# Mutating a nanobody against conserved virulence factor B

The target is conserved virulence factor B from Bacteroidota, possibly a single domain of it: MTGYVKNIREDMGLDLSLQKIGIQHLVDTTDKVLDYLQKNEGVLALTDDSTPEEIKKKLNMSKKAFKKSIGILYKQRMIRIEKDGVYLV

The starting binder is a 121-residue nanobody: QVQLQESGGGLVQPGGSLRLSCAASGRTENIYSMSWFRQAPGKEREFVAVALLESGKTFYADSVQGRFTVSRDDAKNTVYLQMNSLKPEDTAVYYCAIFILDADDDGELYWGQGTQVTVSA

Predicted structure:
């Protein structure tokens, strides 16, 4: 039983570590968006239609990460999303 | 769930100061941000200030920049708003909010009940 329990704990420990890394990555990419907004008078000229290359160039992140970060900032009522870009409220 | 309780509101003269507190209890794991909003009569609720828990960074609405300071006490899950140089236009119900991340890529904003701040001669 000890080997079986040890293997389960090791698997659970790895899963928890990967989950924390995922949350930390989302925090990091979200903070990048806020930093850009703060430094650029509250304006980020990117949208859901922006290419991955444009997003990588401005923010050094994937389009998937960008959309997630924008989503949680919007849910926090910290940004407005307009046709031409993202704006700090 | 999570409960938020604001305190510290009141009546103050222009130029005065107030310090608001907001205590969070219950499920408080994975808080991304703790923030303050305000709502004047007949207006929409507006952002005032936010403290990001991981980075410690703070952000302020232009109307309060330089006059208000948001801070935290991690040991007590409490956020504060120090309001200096208060003006009549700062009169509003002030709401504490926390944003809690769930698994992967989403989260939810939780609100307190509000505390009244009145700035009047």
């Amino acid at each position: 039983m000890t080997g079986y329990v040890k293997n389960i704990r090791e698997d659970m420990g790895l899963d928890l570590s990967l989950q924390k890394i995922g949350i930390q990555h989302l925090v990091d990419t979200t903070d990048k968006v806020l930093d850009y907004l703060q430094k650029n008078e509250g304006v980020l000229a990117l949208t859901d239609d922006s290419t991955p290359e444009e997003i990588k160039k401005k923010l050094n992140m994937s389009k998937k990460a960008f959309k997630k970060s924008i989503g949680i900032l919007y849910k926090q009522r910290m940004i407005r999303i307009e046709k031409d870009g993202v704006y700090l409220v | 769930q999570v409960q938020l309780q604001e305190s510290g509101g009141g009546l103050v003269q222009p130029g005065g100061s107030l310090r608001l507190s907001c205590a969070a209890s219950g499920r408080t794991e994975n808080i991304y941000s703790m923030s303050w909003f305000r709502q004047a009569p007949g207006k929409e609720r507006e952002f005032v200030a936010v403290a990001l828990l991981e980075s410690g960074k703070t952000f302020y609405a232009d109307s309060v920049q330089g006059r208000f300071t948001v801070s935290r006490d991690d040991a007590k899950n409490t956020v504060y708003l120090q309001m200096n140089s208060l003006k009549p236009e700062d009169t509003a119900v002030y709401y504490c909010a926390i944003f809690i991340l769930d698994a992967d890529d989403d989260g939810e904003l939780y609100w307190g009940q509000g505390t009244q701040v009145t700035v009047s001669a």

The site is largely helical. It combines hydrophobic target residues (I23, V27, L34, I72) with acidic D31 and D35, basic K68, K75 and R77, and polar Q38 and Q76. All three CDRs and several framework residues meet it. Numbering is sequential along each chain and follows no antibody scheme. Every structure and binding outcome here is a prediction, with no measurement behind it.

## 1. L101V

Under L101V, the interface is predicted to weaken. In CDR3, L101 rests against target I23 and I72, whereas valine makes no lasting contact, probably because it is too short. The binder's Y32 hydrogen bond and L52 packing also disappear. The starting sequence remains the best design so far.

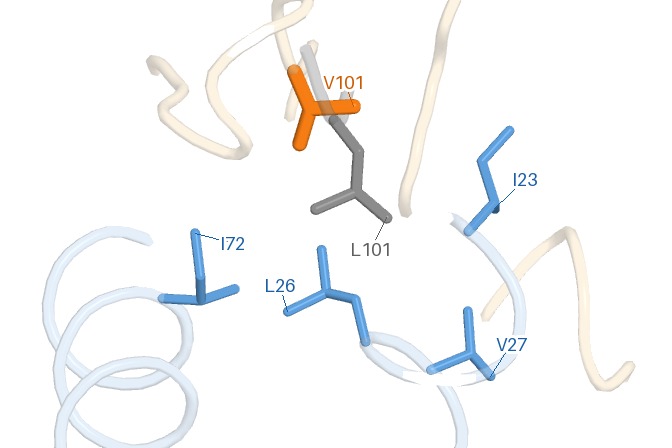
L101V near target I23, L26, V27 and I72, with the old side chain gray, the new one orange and target residues blue. In every panel, a dashed line is a polar contact in that particular model; the text counts only contacts that most of the models share.

## 2. S33A/E54D

Versus the best design so far, S33A/E54D is predicted to bind worse. Alanine cannot make the hydrogen bond from CDR1 residue S33 to target Q76. In CDR2, D54 keeps the contact with target V27 and adds a hydrogen bond to Q24. The lost bond is a plausible cause, although the two effects cannot be separated.

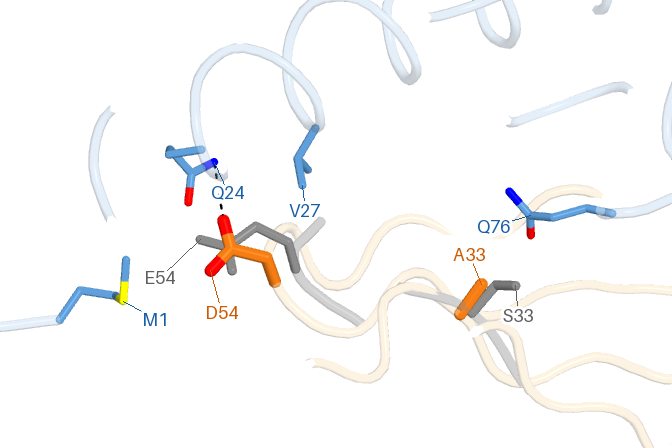
S33A/E54D with target M1, Q24, V27 and Q76.

## 3. L52I/G107L

With L52I/G107L present, the binder's modelled hold loosens greatly. CDR2 residue 52 moves from target L34 to V27. In CDR3, L107 lies against target L26, I72 and Q76, but the backbone hydrogen bond from G107 to target K75 is gone. The whole pose shifts, suggesting that the added bulk is accommodated at the expense of existing contacts.

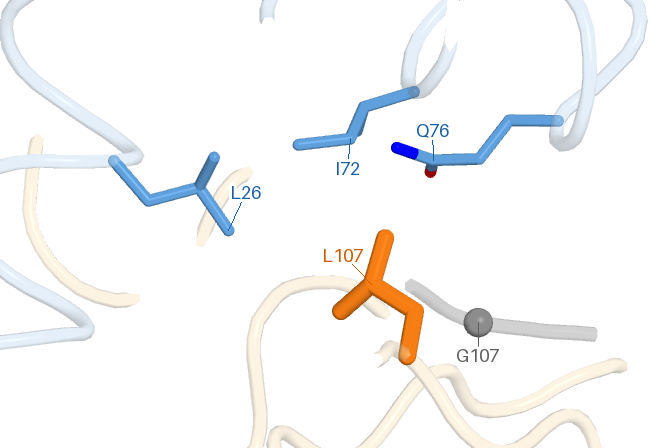
G107L with target L26, I72 and Q76.

## 4. V50W/F99S

When V50W/F99S enters the binder, predicted affinity falls. In CDR2, tryptophan reaches target M78 and V89, where valine only grazed M78. In CDR3, however, F99 spanned target I72, K75 and Q76, and serine reaches only Q76, albeit with a hydrogen bond. The binder's D105 and G107 also lose their links to target K68 and K75, so the ring may help position the loop.

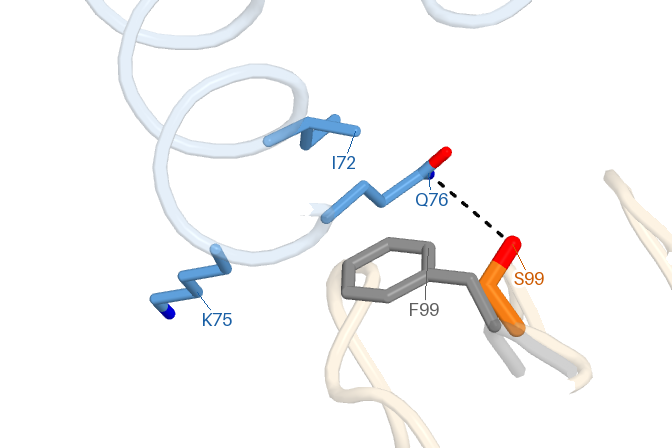
F99S with target I72, K75 and Q76.

## 5. F99R/L109K

Under F99R/L109K, the interface is expected to become much weaker. No reliable pose emerges, so new contacts cannot be described. Both CDR3 residues previously lay against target Q76, and positive charges here may be repelled by neighbouring K75 and R77.

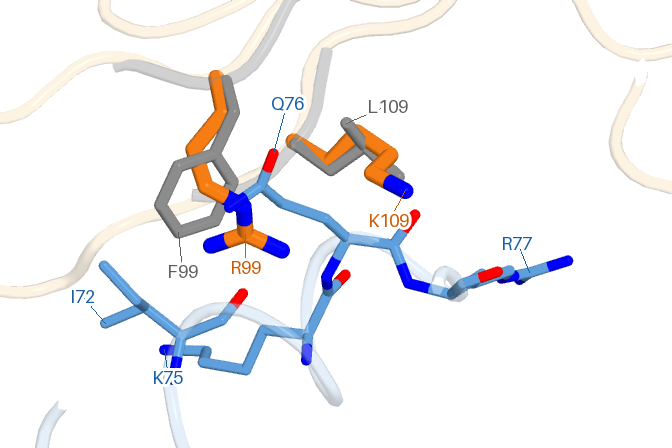
F99R/L109K laid onto the earlier pose, with target I72, K75, Q76 and R77.

## 6. S33Q

Versus the best design so far, S33Q is predicted to bind far worse. Glutamine keeps the hydrogen bond to target Q76 and adds packing against it, so the contacts do not explain the loss. The position may have little room for a long side chain.

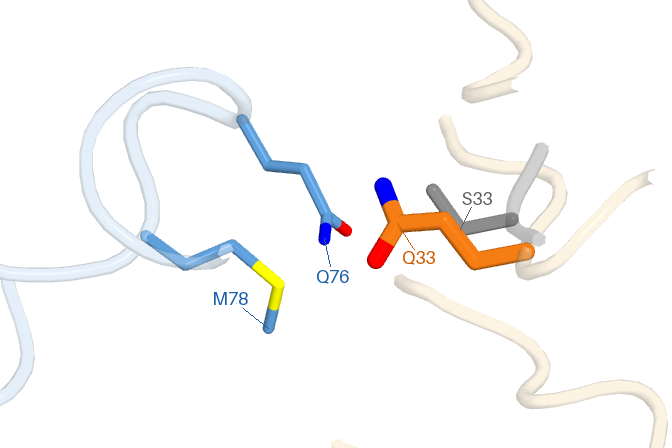
S33Q with target Q76 and M78.

## 7. F99R/D104E

With F99R/D104E present, the predicted hold loosens sharply, and again the pose is uncertain. D104E is a conservative change at a CDR3 position with no stable target contact. Suspicion therefore falls on F99R, shared with mutant 5, although it is never tested alone.

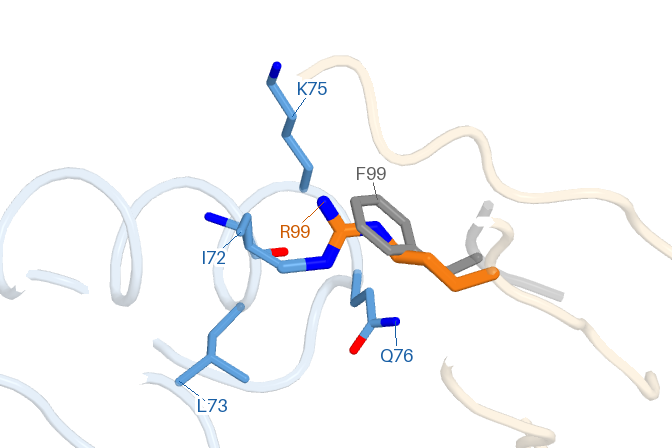
F99R with target I72, L73, K75 and Q76.

## 8. Y32R/S33T

When Y32R/S33T is introduced, computed affinity falls. In CDR1, Y32 covers target V27, T30 and Q76 and hydrogen-bonds to D31, whereas arginine merely brushes I23. The binder's G107 also loses its backbone bond. Since T33 preserves the bond to target Q76, removal of the aromatic ring is the likelier cause.

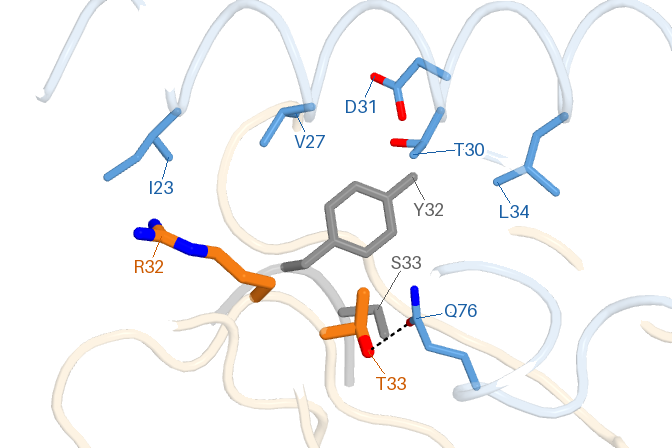
Y32R/S33T with target I23, V27, T30, D31, L34 and Q76.

## 9. L52E/D105E

Under L52E/D105E, the modelled interface becomes far weaker, with no dependable pose. L52E puts a charge where leucine met hydrophobic target L34, close to acidic D31 and D35. D105E lengthens the CDR3 side chain that formed a salt bridge with target K68. The first seems the harsher change, but either could contribute.

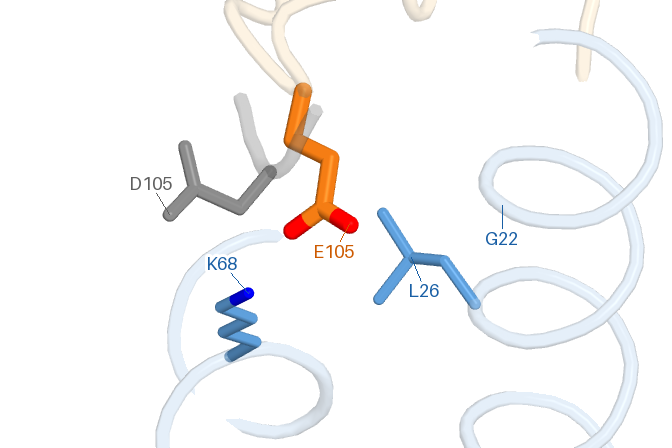
D105E laid onto the earlier pose, with target G22, L26 and K68.

## 10. N30Y

Versus the best design so far, N30Y is predicted to bind about equally well. This CDR1 residue keeps its contact with target I23 and now also reaches K20. The extra contact brings no evident benefit, and the mutation is not retained.

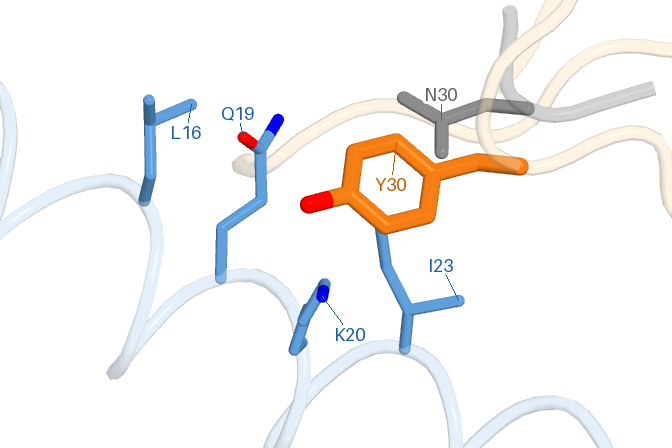
N30Y with target L16, Q19, K20 and I23.

## 11. D104F

With D104F present, the binder's expected hold is essentially unchanged. Neither side chain engages the target consistently, which probably explains why so different a residue is tolerated. The starting sequence still stands.

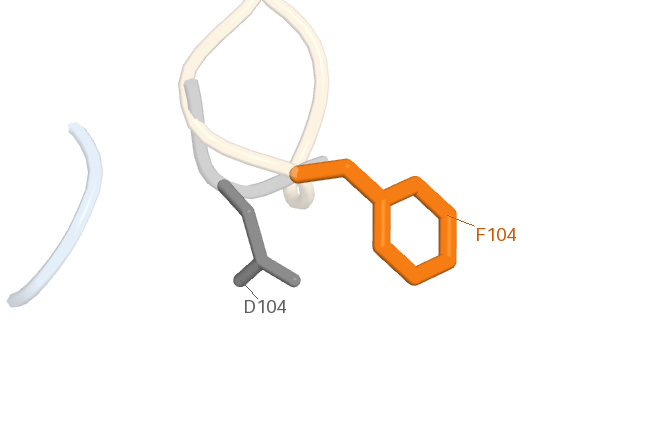
D104F, with no target residue close enough to be drawn.

## 12. E54S

When E54S is put into the binder, predicted affinity rises. Glutamate lay against target V27, while serine only skims Q24 and V27. Removing a negative charge near target D31 may relieve repulsion. CDR3 also rearranges: A103 meets target I23, D106 trades its salt bridge with K75 for one with K68, and D105 leaves K68 for a backbone bond to K75. This mutant becomes the best design so far.

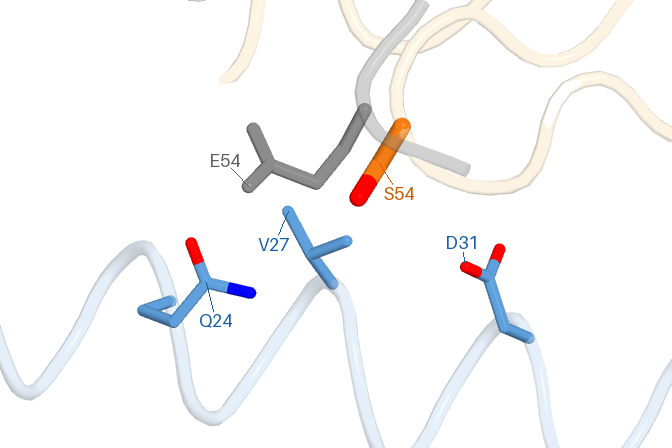
E54S with target Q24, V27 and D31.

## 13. S55W

Under S55W, the predicted interface becomes neither stronger nor weaker. In CDR2, serine lightly touched target D31, and tryptophan finds no lasting partner. The binder's S54 gains a hydrogen bond to target D31 and L101 reaches target L26, without net benefit. Only E54S is carried forward.

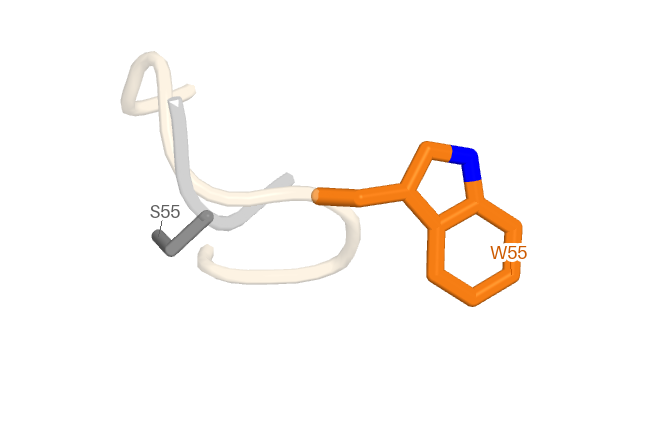
S55W with the old binder laid onto the new pose, and no target residue close enough to be drawn.

## 14. S33N/S54K

Versus the best design so far, S33N/S54K is predicted to bind much worse. N33 still hydrogen-bonds to target Q76, and K54 leans on target Q24 and V27, but the CDR3 contacts gained with E54S vanish. Either larger side chain could be responsible, consistent with a preference for compact residues at both positions.

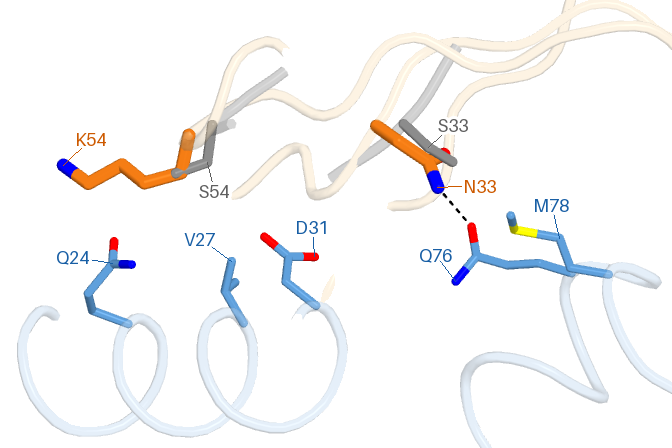
S33N/S54K with target Q24, V27, D31, Q76 and M78.

## 15. S33T/F59I

With S33T/F59I present, the modelled hold tightens. T33 maintains the bond to target Q76. In CDR2, I59 keeps the phenylalanine's contact with target Q38 but gives up L34. The binder's S54 and K57 gain hydrogen bonds to target D31 and Q38, respectively, and Y32 moves from target Q76 to I72. The loops may seat better, though neither mutation can be credited alone. Both join E54S in the best design so far.

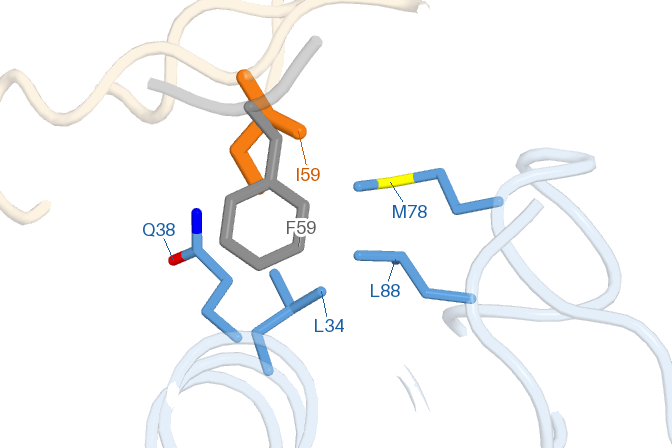
F59I with target L34, Q38, M78 and L88.

## 16. F99S

When F99S is introduced alone, predicted affinity falls steeply. As in mutant 4, serine hydrogen-bonds to target Q76 but abandons I72 and K75. Despite some new contacts elsewhere, the binder's T33 loses its hydrogen bond, and N30 and Y32 lose target I23 and I72. The ring thus appears to support contacts beyond its own, and F99 is kept.

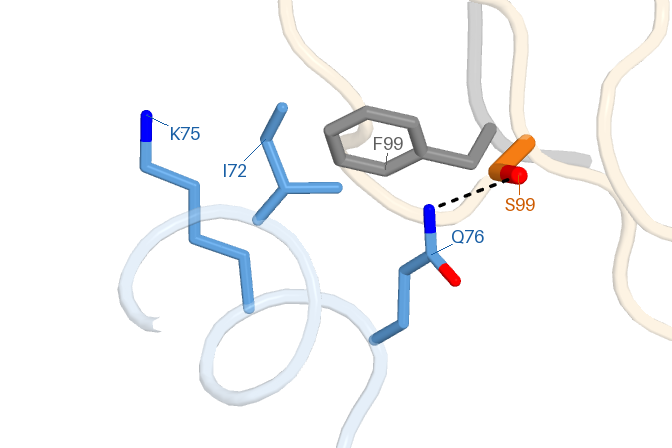
F99S with target I72, K75 and Q76.

## What the target asks of a binder

The best design overall carries S33T/E54S/F59I and is predicted to bind far better than the start, with a confidently modelled interface: QVQLQESGGGLVQPGGSLRLSCAASGRTENIYTMSWFRQAPGKEREFVAVALLSSGKTIYADSVQGRFTVSRDDAKNTVYLQMNSLKPEDTAVYYCAIFILDADDDGELYWGQGTQVTVSA

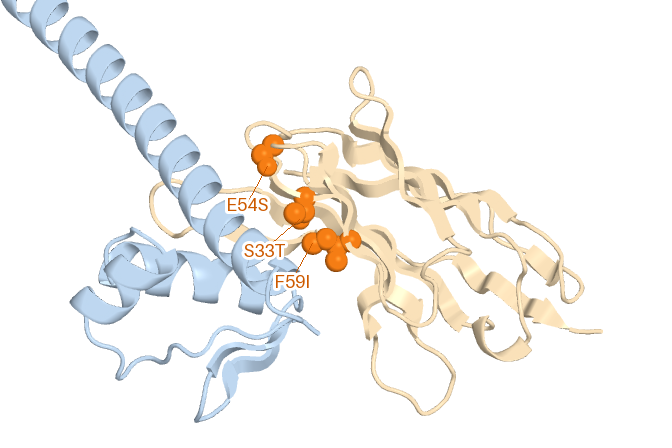
The final complex, with the target pale blue, the binder pale orange and side chains that differ from the start as orange spheres.

The predictions favor large hydrophobic side chains at the centre of the interface. Binder F99 covers target I72, K75 and Q76, and L101 reaches target I23, L26 and I72. Evidence from paired mutations also supports keeping Y32 against target V27, T30 and D31, L52 against target L34, and glycine at 107.

Around this core, they favor small hydroxyl residues: threonine or serine at binder position 33 for target Q76, and serine at 54 for target D31. Isoleucine at 59, alongside T33, suits target Q38. Salt bridges from binder K57 to target D35 and from binder D106 to target K68 complete the final model, though neither position is tested directly.

The predictions argue against shortening binder residues 99 or 101 and against glutamine at 33. Less certainly, they disfavor positive charge at 99, negative charge at 52 and charged side chains at 54. Aromatic residues added at 30, 55 or 104 bring no predicted gain.